Student: The target is a DUF4440 domain-containing protein from Gammaproteobacteria: MHTTYKLSALLYTLLLFAALPAEAQSSDDEVAVWAMVEQQWRAEKRGDKDWVDELLSADFVGWPTDSPAPRNKASTRLWNEFNSRQSELLEFELYPQAIVIHGDMAVVHYLYTAANKVKGGDVEFSSGRYSDILVRSDNGWRFVAWHGGNDK

The starting nanobody, numbered sequentially along its chain, is: QVQLAESGGGLVQAGGSLRLSCAASGRGIIPLEMGWFRQAPGKERDFVAGILAKSGKTYYADSVKGRFTITRDNYKNTLYLQMDSLKPEDTAVYYCKGTFYLYDERRMERVWGQGTLVTVSS

Folding the sequences together gives this model.
């Protein structure tokens, strides 16, 4: 798996051009926000049970495209538990498309591919997109919303 | 916009080998994942093997693991399936499937090939 903080070190080195503290801070925030997206996917791959509570804000509401309605934090936790019993996320690849830092809020647009082992079945490949919205908190960035899912 | 063309199917005796090819064509396409599926008469289309484009990691159905090998040629944008130690139960129409990012259109497209028939006689 990638070590996100090696890239952070390289990004700090690249900021030697930057005379602007705002650009340096924005680049650090972009790295931190992207690391959160990767951490969420890695936690799902590992089957961690605590990531919903740790990574999502209390007022989180997401809207996967396969859901007829938005899902709050509690609903997301229950769906995550159910889905983890039905399949195993074997691998994922993430392709960031845009990261916007706006003060204490961030928006991340990305594409993904994933391989899942369905219980009692074969490997299924999926692909799609997500837009994640994060907010800065006392303990780092937290997800407040997302929308996305498999492409048609 | 994206087209997949399979080739290499045919009749082979049990224990033999075949190599399937799937050429991807289209303007401004970036492969994200590709795979092989098969459909025997009267059955659903089943996963055979897949490959993730970025990592190159491969996955196989249990029934073919150790006998089939999926590879991809980045230069030719071509997917291969080497099928060794073929059994009569491998008889099926084999389909190439791929997910591509279309750079100019900024969207993903899932594409199936037309299929190529593999018949394994005992």
């Amino acid at each position: 798996m990638h070590t996100t903080y090696k890239l952070s070190a390289l990004l700090y080195t690249l900021l030697l051009f930057a005379a602007l503290p705002a650009e340096a801070q924005s680049s650090d925030d972009e790295v931190a926000v992207w690391a959160m997206v990767e951490q969420q996917w890695r936690a799902e791959k590992r089957g961690d049970k605590d990531w919903v509570d740790e990574l999502l804000s209390a007022d989180f509401v997401g809207w996967p495209t396969d859901s007829p309605a938005p899902r709050n934090k509690a609903s997301t936790r229950l769906w995550n538990e159910f889905n983890s019993r039905q399949s195993e996320l074997l691998e994922f690849e993430l392709y960031p498309q845009a990261i916007v830092i706006h003060g204490d809020m961030a928006v991340v647009h990305y594409l993904y591919t994933a391989a899942n082992k369905v219980k009692g079945g074969d490997v299924e490949f999926s692909s799609g997109r997500y837009s994640d919205i994060l907010v800065r908190s006392d303990n780092g960035w937290r997800f407040v919303a997302w929308h996305g899912g498999n492409d048609k | 916009q994206v087209q997949l063309a399979e080739s290499g199917g045919g009749l082979v005796q049990a224990g033999g080998s075949l190599r399937l090819s799937c050429a991807a064509s289209g303007r401004g396409i970036i492969p994200l994942e590709m795979g092989w599926f098969r459909q025997a008469p009267g059955k659903e289309r089943d996963f055979v093997a897949g490959i993730l484009a970025k990592s190159g990691k491969t996955y196989y159905a249990d029934s073919v693991k150790g006998r089939f090998t999926i590879t991809r040629d980045n230069y030719k944008n071509t997917l291969y399936l080497q099928m060794d130690s073929l059994k009569p139960e491998d008889t099926a129409v084999y389909y190439c499937k791929g997910t591509f990012y279309l750079y100019d259109e900024r969207r993903m497209e899932r594409v199936w090939g037309q299929g190529t028939l593999v018949t394994v006689s005992s």

Tutor: Every structure and outcome here is a prediction, with no binding measurements involved.

Student: What do the binder mutations E33Q and T99V do?

Tutor: E33 in CDR1 rests against target F125, and T99 in CDR3 grazes target S127. Predicted affinity rises, making this variant the template. Q33 keeps F125, adds target T113 and hydrogen-bonds to the target's S126 backbone, while V99 sits snugly against S127. A neutral amide may suit these strands better than a charge, though either mutation could be responsible.

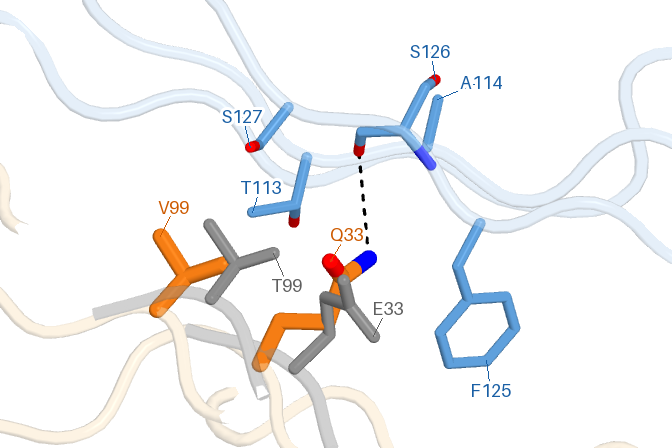
E33Q and T99V near target T113, F125, S126 and S127, with old side chains gray, new ones orange and target residues blue. Throughout, dashed lines are the polar contacts of just the one model drawn; a bond that most other predictions lack is treated as absent in the text.

Student: What about L32I with I51Y?

Tutor: Binder L32 lies against target Y95, and I51 only brushes target F125. The pair is predicted to be neutral, so the template stays. I32 adds target T113, but Y51 still hardly reaches F125. Losses elsewhere, including binder Y101's hydrogen bond to target Q97, may offset the gain.

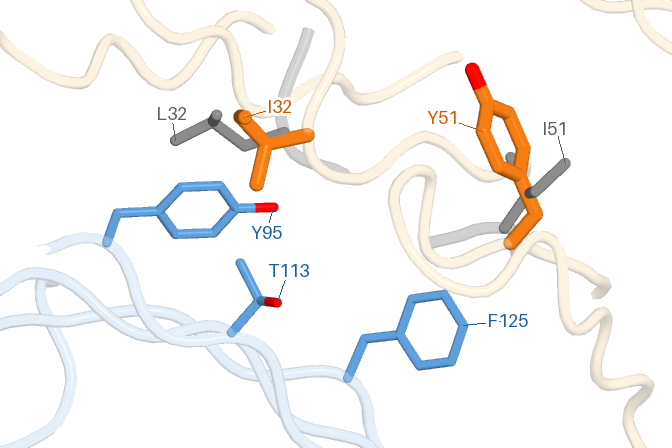
L32I and I51Y beside target Y95, T113 and F125.

Student: And L32K with Q33V?

Tutor: L32 touches target Y95, while Q33 contacts target T113, F125 and the S126 backbone. This variant scores far below the template and has no reliable bound arrangement. Lysine may be too polar here, and valine cannot replace glutamine's side-chain hydrogen bond.

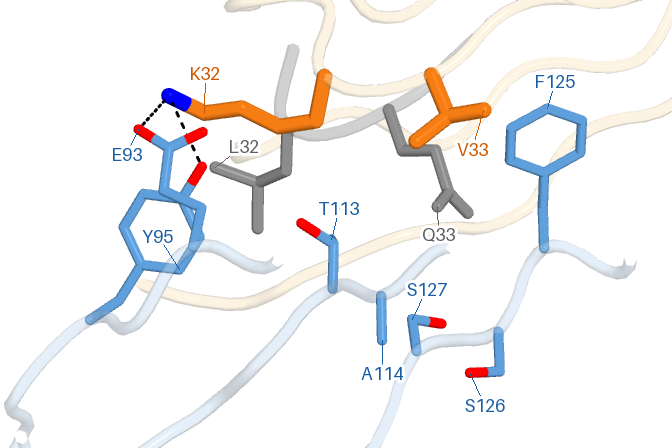
L32K and Q33V with target Y95, T113, F125 and S126.

Student: How do L52Y and R110Y fare?

Tutor: L52 in CDR2 lies across target E91 and E93. R110 in CDR3 forms a salt bridge with target D151 and hydrogen-bonds to the backbone there and at K152. Computed binding goes down sharply, leaving the pose uncertain. The rings may not fit, or arginine's bonds may go unreplaced.

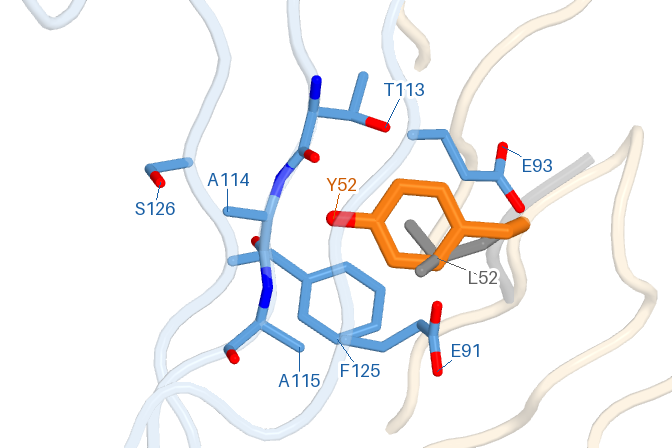
L52Y near target E91, E93 and F125.

Student: What happens with G50P and Y59M?

Tutor: In CDR2, G50 skims target F125, and Y59 covers target L90, A115, V123 and F125. Predicted binding is much weaker, with no dependable placement. Proline may distort the binder's strand, and methionine may cover this hydrophobic patch less well than a ring.

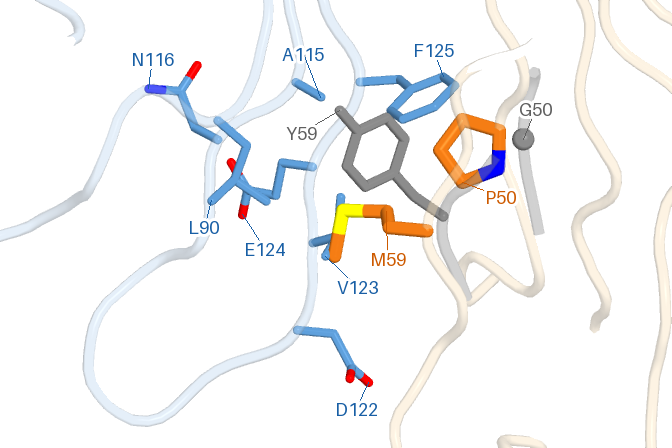
G50P and Y59M with target L90, A115, V123 and F125.

Student: What about L32N and Y101H?

Tutor: L32 meets target Y95, while Y101 touches target L111 and hydrogen-bonds to target Q97. Predicted affinity falls. The binder shifts, N32 scarcely reaches Y95, and H101 has no lasting contact. Both sites seem to prefer more hydrophobic surface.

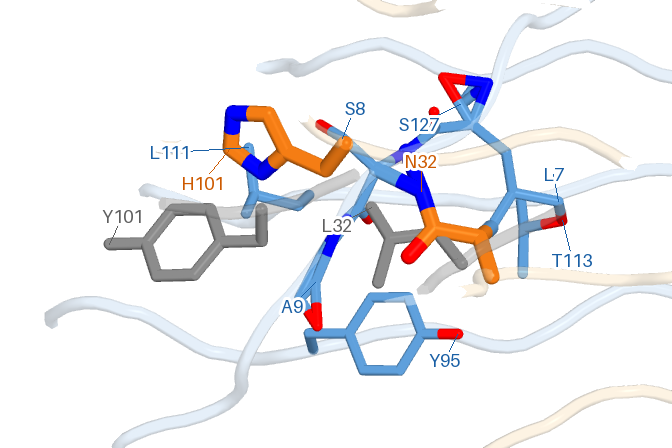
L32N and Y101H near target Y95, L111 and T113.

Student: And L32V with Y59G?

Tutor: These replace the leucine on target Y95 and the tyrosine on the patch around target A115. The pair is predicted to be strongly deleterious, and no trustworthy pose emerges. Removing the whole tyrosine side chain is a plausible cause, although valine's shorter reach could contribute.

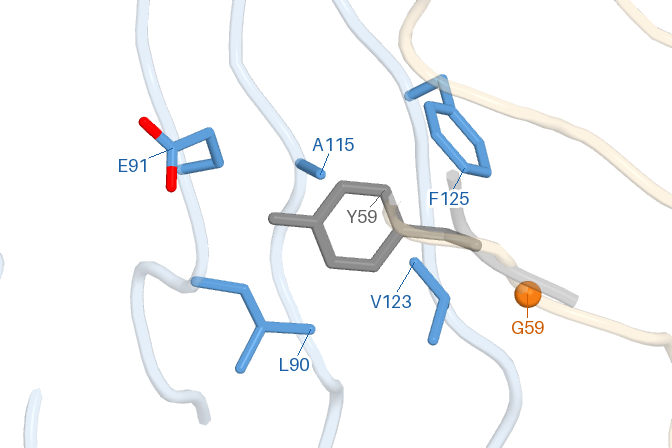
Y59G beside target L90, A115, V123 and F125.

Student: What does Y59W do alongside S55A?

Tutor: Y59 occupies that same patch, and binder S55 hydrogen-bonds to target E93 through both backbone and side chain. The variant scores below the template. A55 keeps only the backbone bond, while W59 trades target V123 for E91. The missing serine hydroxyl or the bulkier ring could explain it.

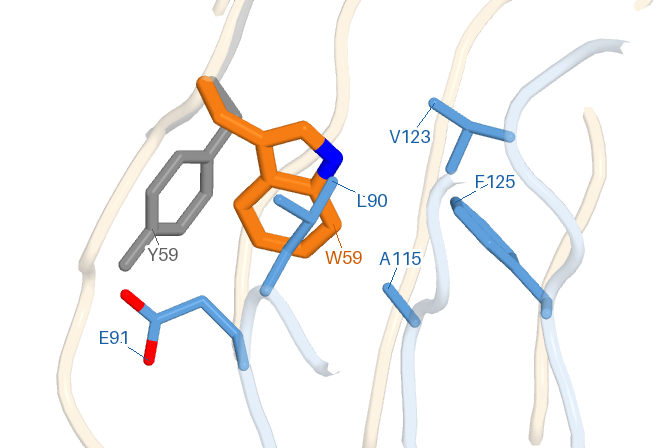
Y59W among target L90, E91, A115, V123 and F125.

Student: How about M108L and R110K?

Tutor: Binder M108 leans on target L111, and R110 holds target D151 and K152. Computed binding is essentially unchanged, and the template is retained. L108 adds target G128. K110 adds target S127 and keeps a bond to the D151 backbone, but lacks the salt bridge. Gains and losses may cancel.

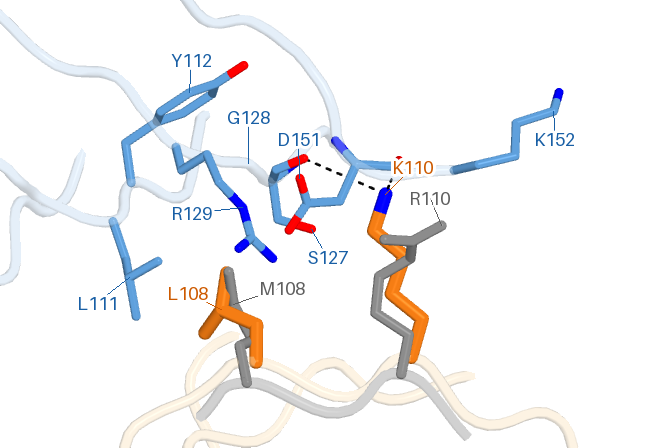
M108L and R110K with target L111, G128, D151 and K152.

Student: What if L32I comes with A53V?

Tutor: L32 contacts target Y95, and A53 just grazes target E93. Predicted binding is weaker. I32 again adds target T113, while V53 makes no consistent contact. Since L32I also appears in a neutral variant, suspicion falls on valine, but the contacts do not explain the drop.

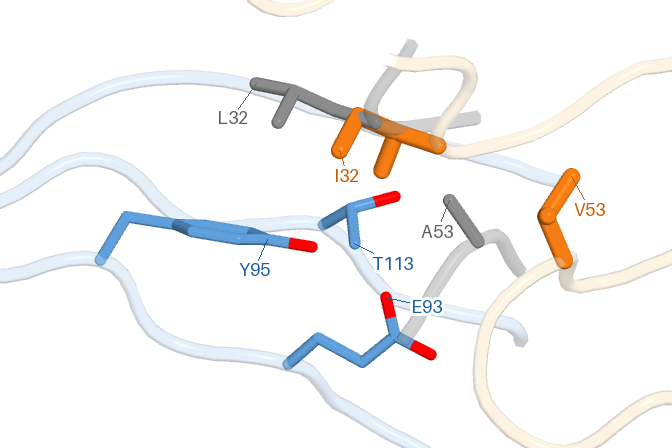
L32I and A53V near target E93, Y95 and T113.

Student: And G50R with L52K?

Tutor: G50 lies close to target F125, and L52 rests on target E91 and E93. Predicted affinity falls steeply, with no well-defined pose. Although lysine could in principle pair with those glutamates, leucine's packing may matter more, or arginine may lack room at position 50.

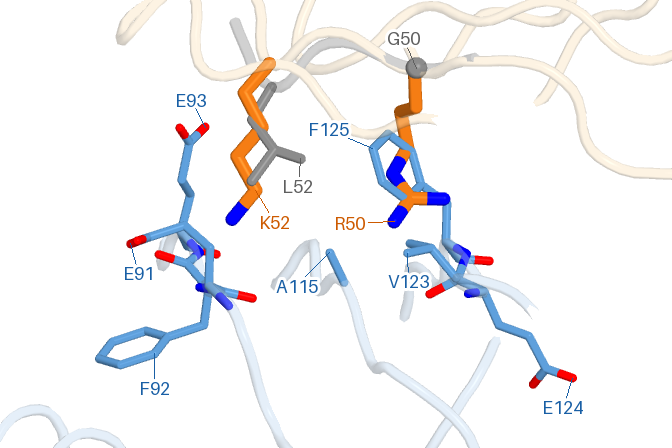
G50R and L52K beside target E91, E93 and F125.

Student: What comes of V99R and R110K?

Tutor: V99 touches target S127, and R110 engages target D151 and K152. Computed binding goes down. R99 hydrogen-bonds to S127, but K110 keeps only a bond to the K152 backbone, and CDR2 loses contacts with target E91, E93 and A115. R110K is tolerated alongside M108L, so the long R99 may be what disturbs the fit.

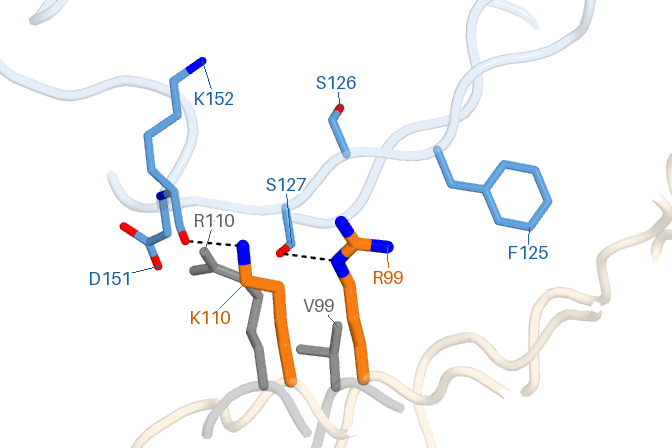
V99R and R110K with target S126, S127, D151 and K152.

Student: What about K54P and R110H?

Tutor: Binder K54 lies against target E93 and makes a backbone hydrogen bond to it, while R110 holds the target's tail at D151 and K152. This variant scores far above the template and replaces it. The binder repositions: P54 meets target Y95, and H110 touches target F125 and S126 and hydrogen-bonds to S127. In the binder's framework, F37 gains target F125, and F47 gains a backbone bond to target D122. Proline may stiffen CDR2 while histidine favors the strands over the tail, but their contributions are not separated.

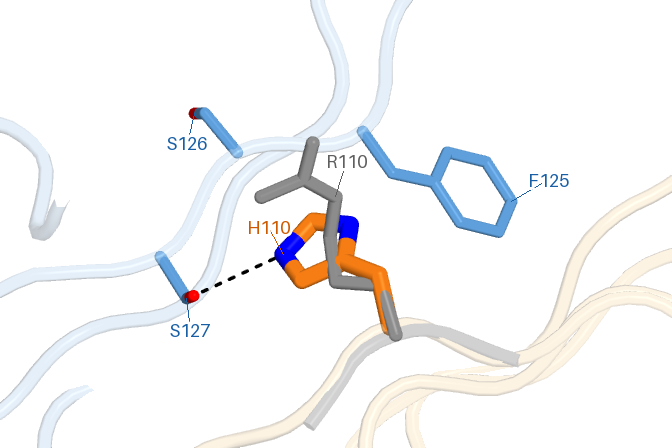
R110H beside target F125, S126 and S127.

Student: How do A53I and M108S affect that template?

Tutor: A53 has no stable contact, while M108 now spans target L111, S127 and G128. Predicted binding is stronger, so both mutations join the template. I53 makes a backbone hydrogen bond to target Y95, and S108 hydrogen-bonds to S127. Binder L32, Q33 and S55 also gain bonds to target Y95, T113 and E93, respectively. Together the mutations may seat the loops more closely on the strands.

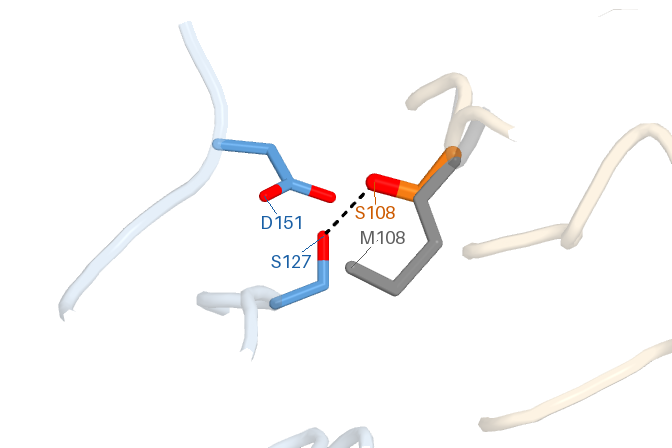
M108S near target S127 and D151.

Student: What happens with I30R and P54K?

Tutor: Binder I30 makes no persistent contact, and P54 now rests on target E93. The pair is predicted to be highly deleterious. Both new residues reach target Y95, and K54 regains its backbone bond to E93, but the binder shifts and loses the hydrogen bonds from L32 to Y95 and from Q33 to target T113. The new contacts apparently cannot compensate.

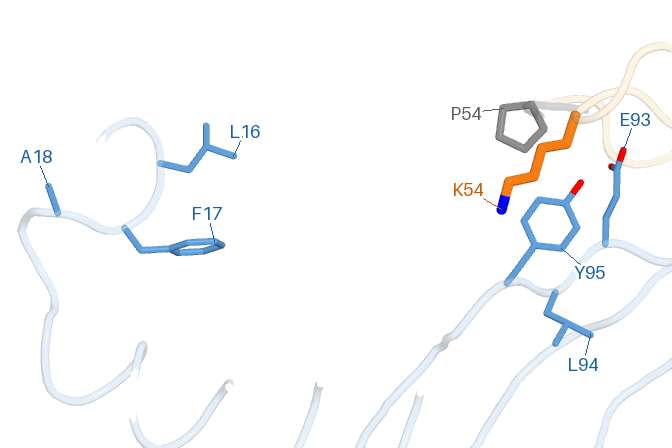
P54K with target E93, L94 and Y95.

Student: And P54K with D104E?

Tutor: P54 sits on target E93, while binder D104 has no regular partner on the target. Predicted affinity falls a long way. E104 also finds none, and K54 contacts E93 and Y95 as before. The same L32 and Q33 bonds disappear, along with binder F47's bond to target D122. Two large losses sharing P54K suggest that proline supports the wider interface, although it is never changed alone.

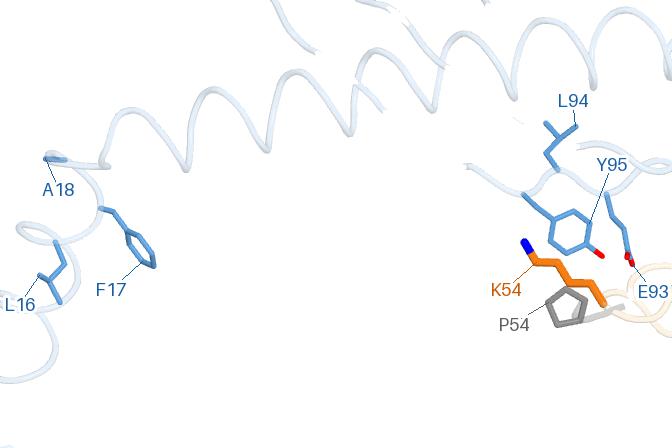
P54K, from the variant carrying D104E, near target E93 and Y95.

Student: Which design comes out best overall?

Tutor: The one carrying E33Q, A53I, K54P, T99V, M108S and R110H, whose predicted binding is far stronger than the starting nanobody's: QVQLAESGGGLVQAGGSLRLSCAASGRGIIPLQMGWFRQAPGKERDFVAGILIPSGKTYYADSVKGRFTITRDNYKNTLYLQMDSLKPEDTAVYYCKGVFYLYDERRSEHVWGQGTLVTVSS

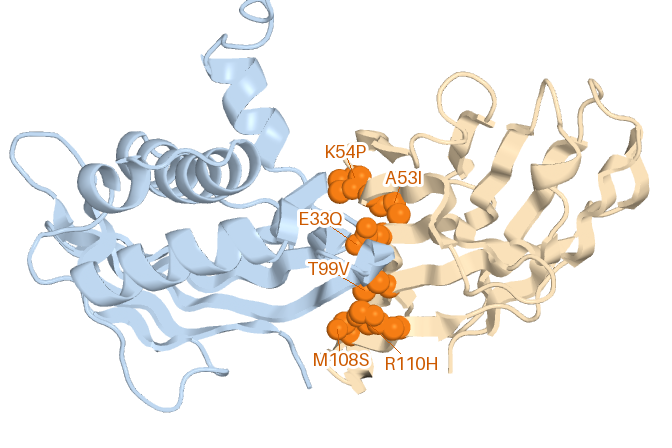
The final complex, with the target pale blue, the binder pale orange and side chains that differ from the start as orange spheres.

Student: So what does this target want from a binder?

Tutor: The predictions favor hydrophobic packing and mostly uncharged hydrogen bonding across its strands. Target F125 is central, surrounded by binder Q33, F37, F47, K97, V99 and H110. They favor an amide at binder position 33 for target T113, and compact polar residues at binder 108 and 110 for target S127.

Along target E91 to Y95, they favor aliphatic residues at binder 32 and 52, proline at 54 and serine at 55, with binder K57 forming a salt bridge to E91. Binder tyrosines 59 and 101 cover the hydrophobic spots at target L90 and L111.

Because the mutations come in pairs, these preferences are inferences. With that caution, the predictions argue against long positive side chains at binder 32, 50, 52, 54 and 99, and against replacing binder G50 or Y59. They also discourage gaining a local contact at the cost of bonds elsewhere.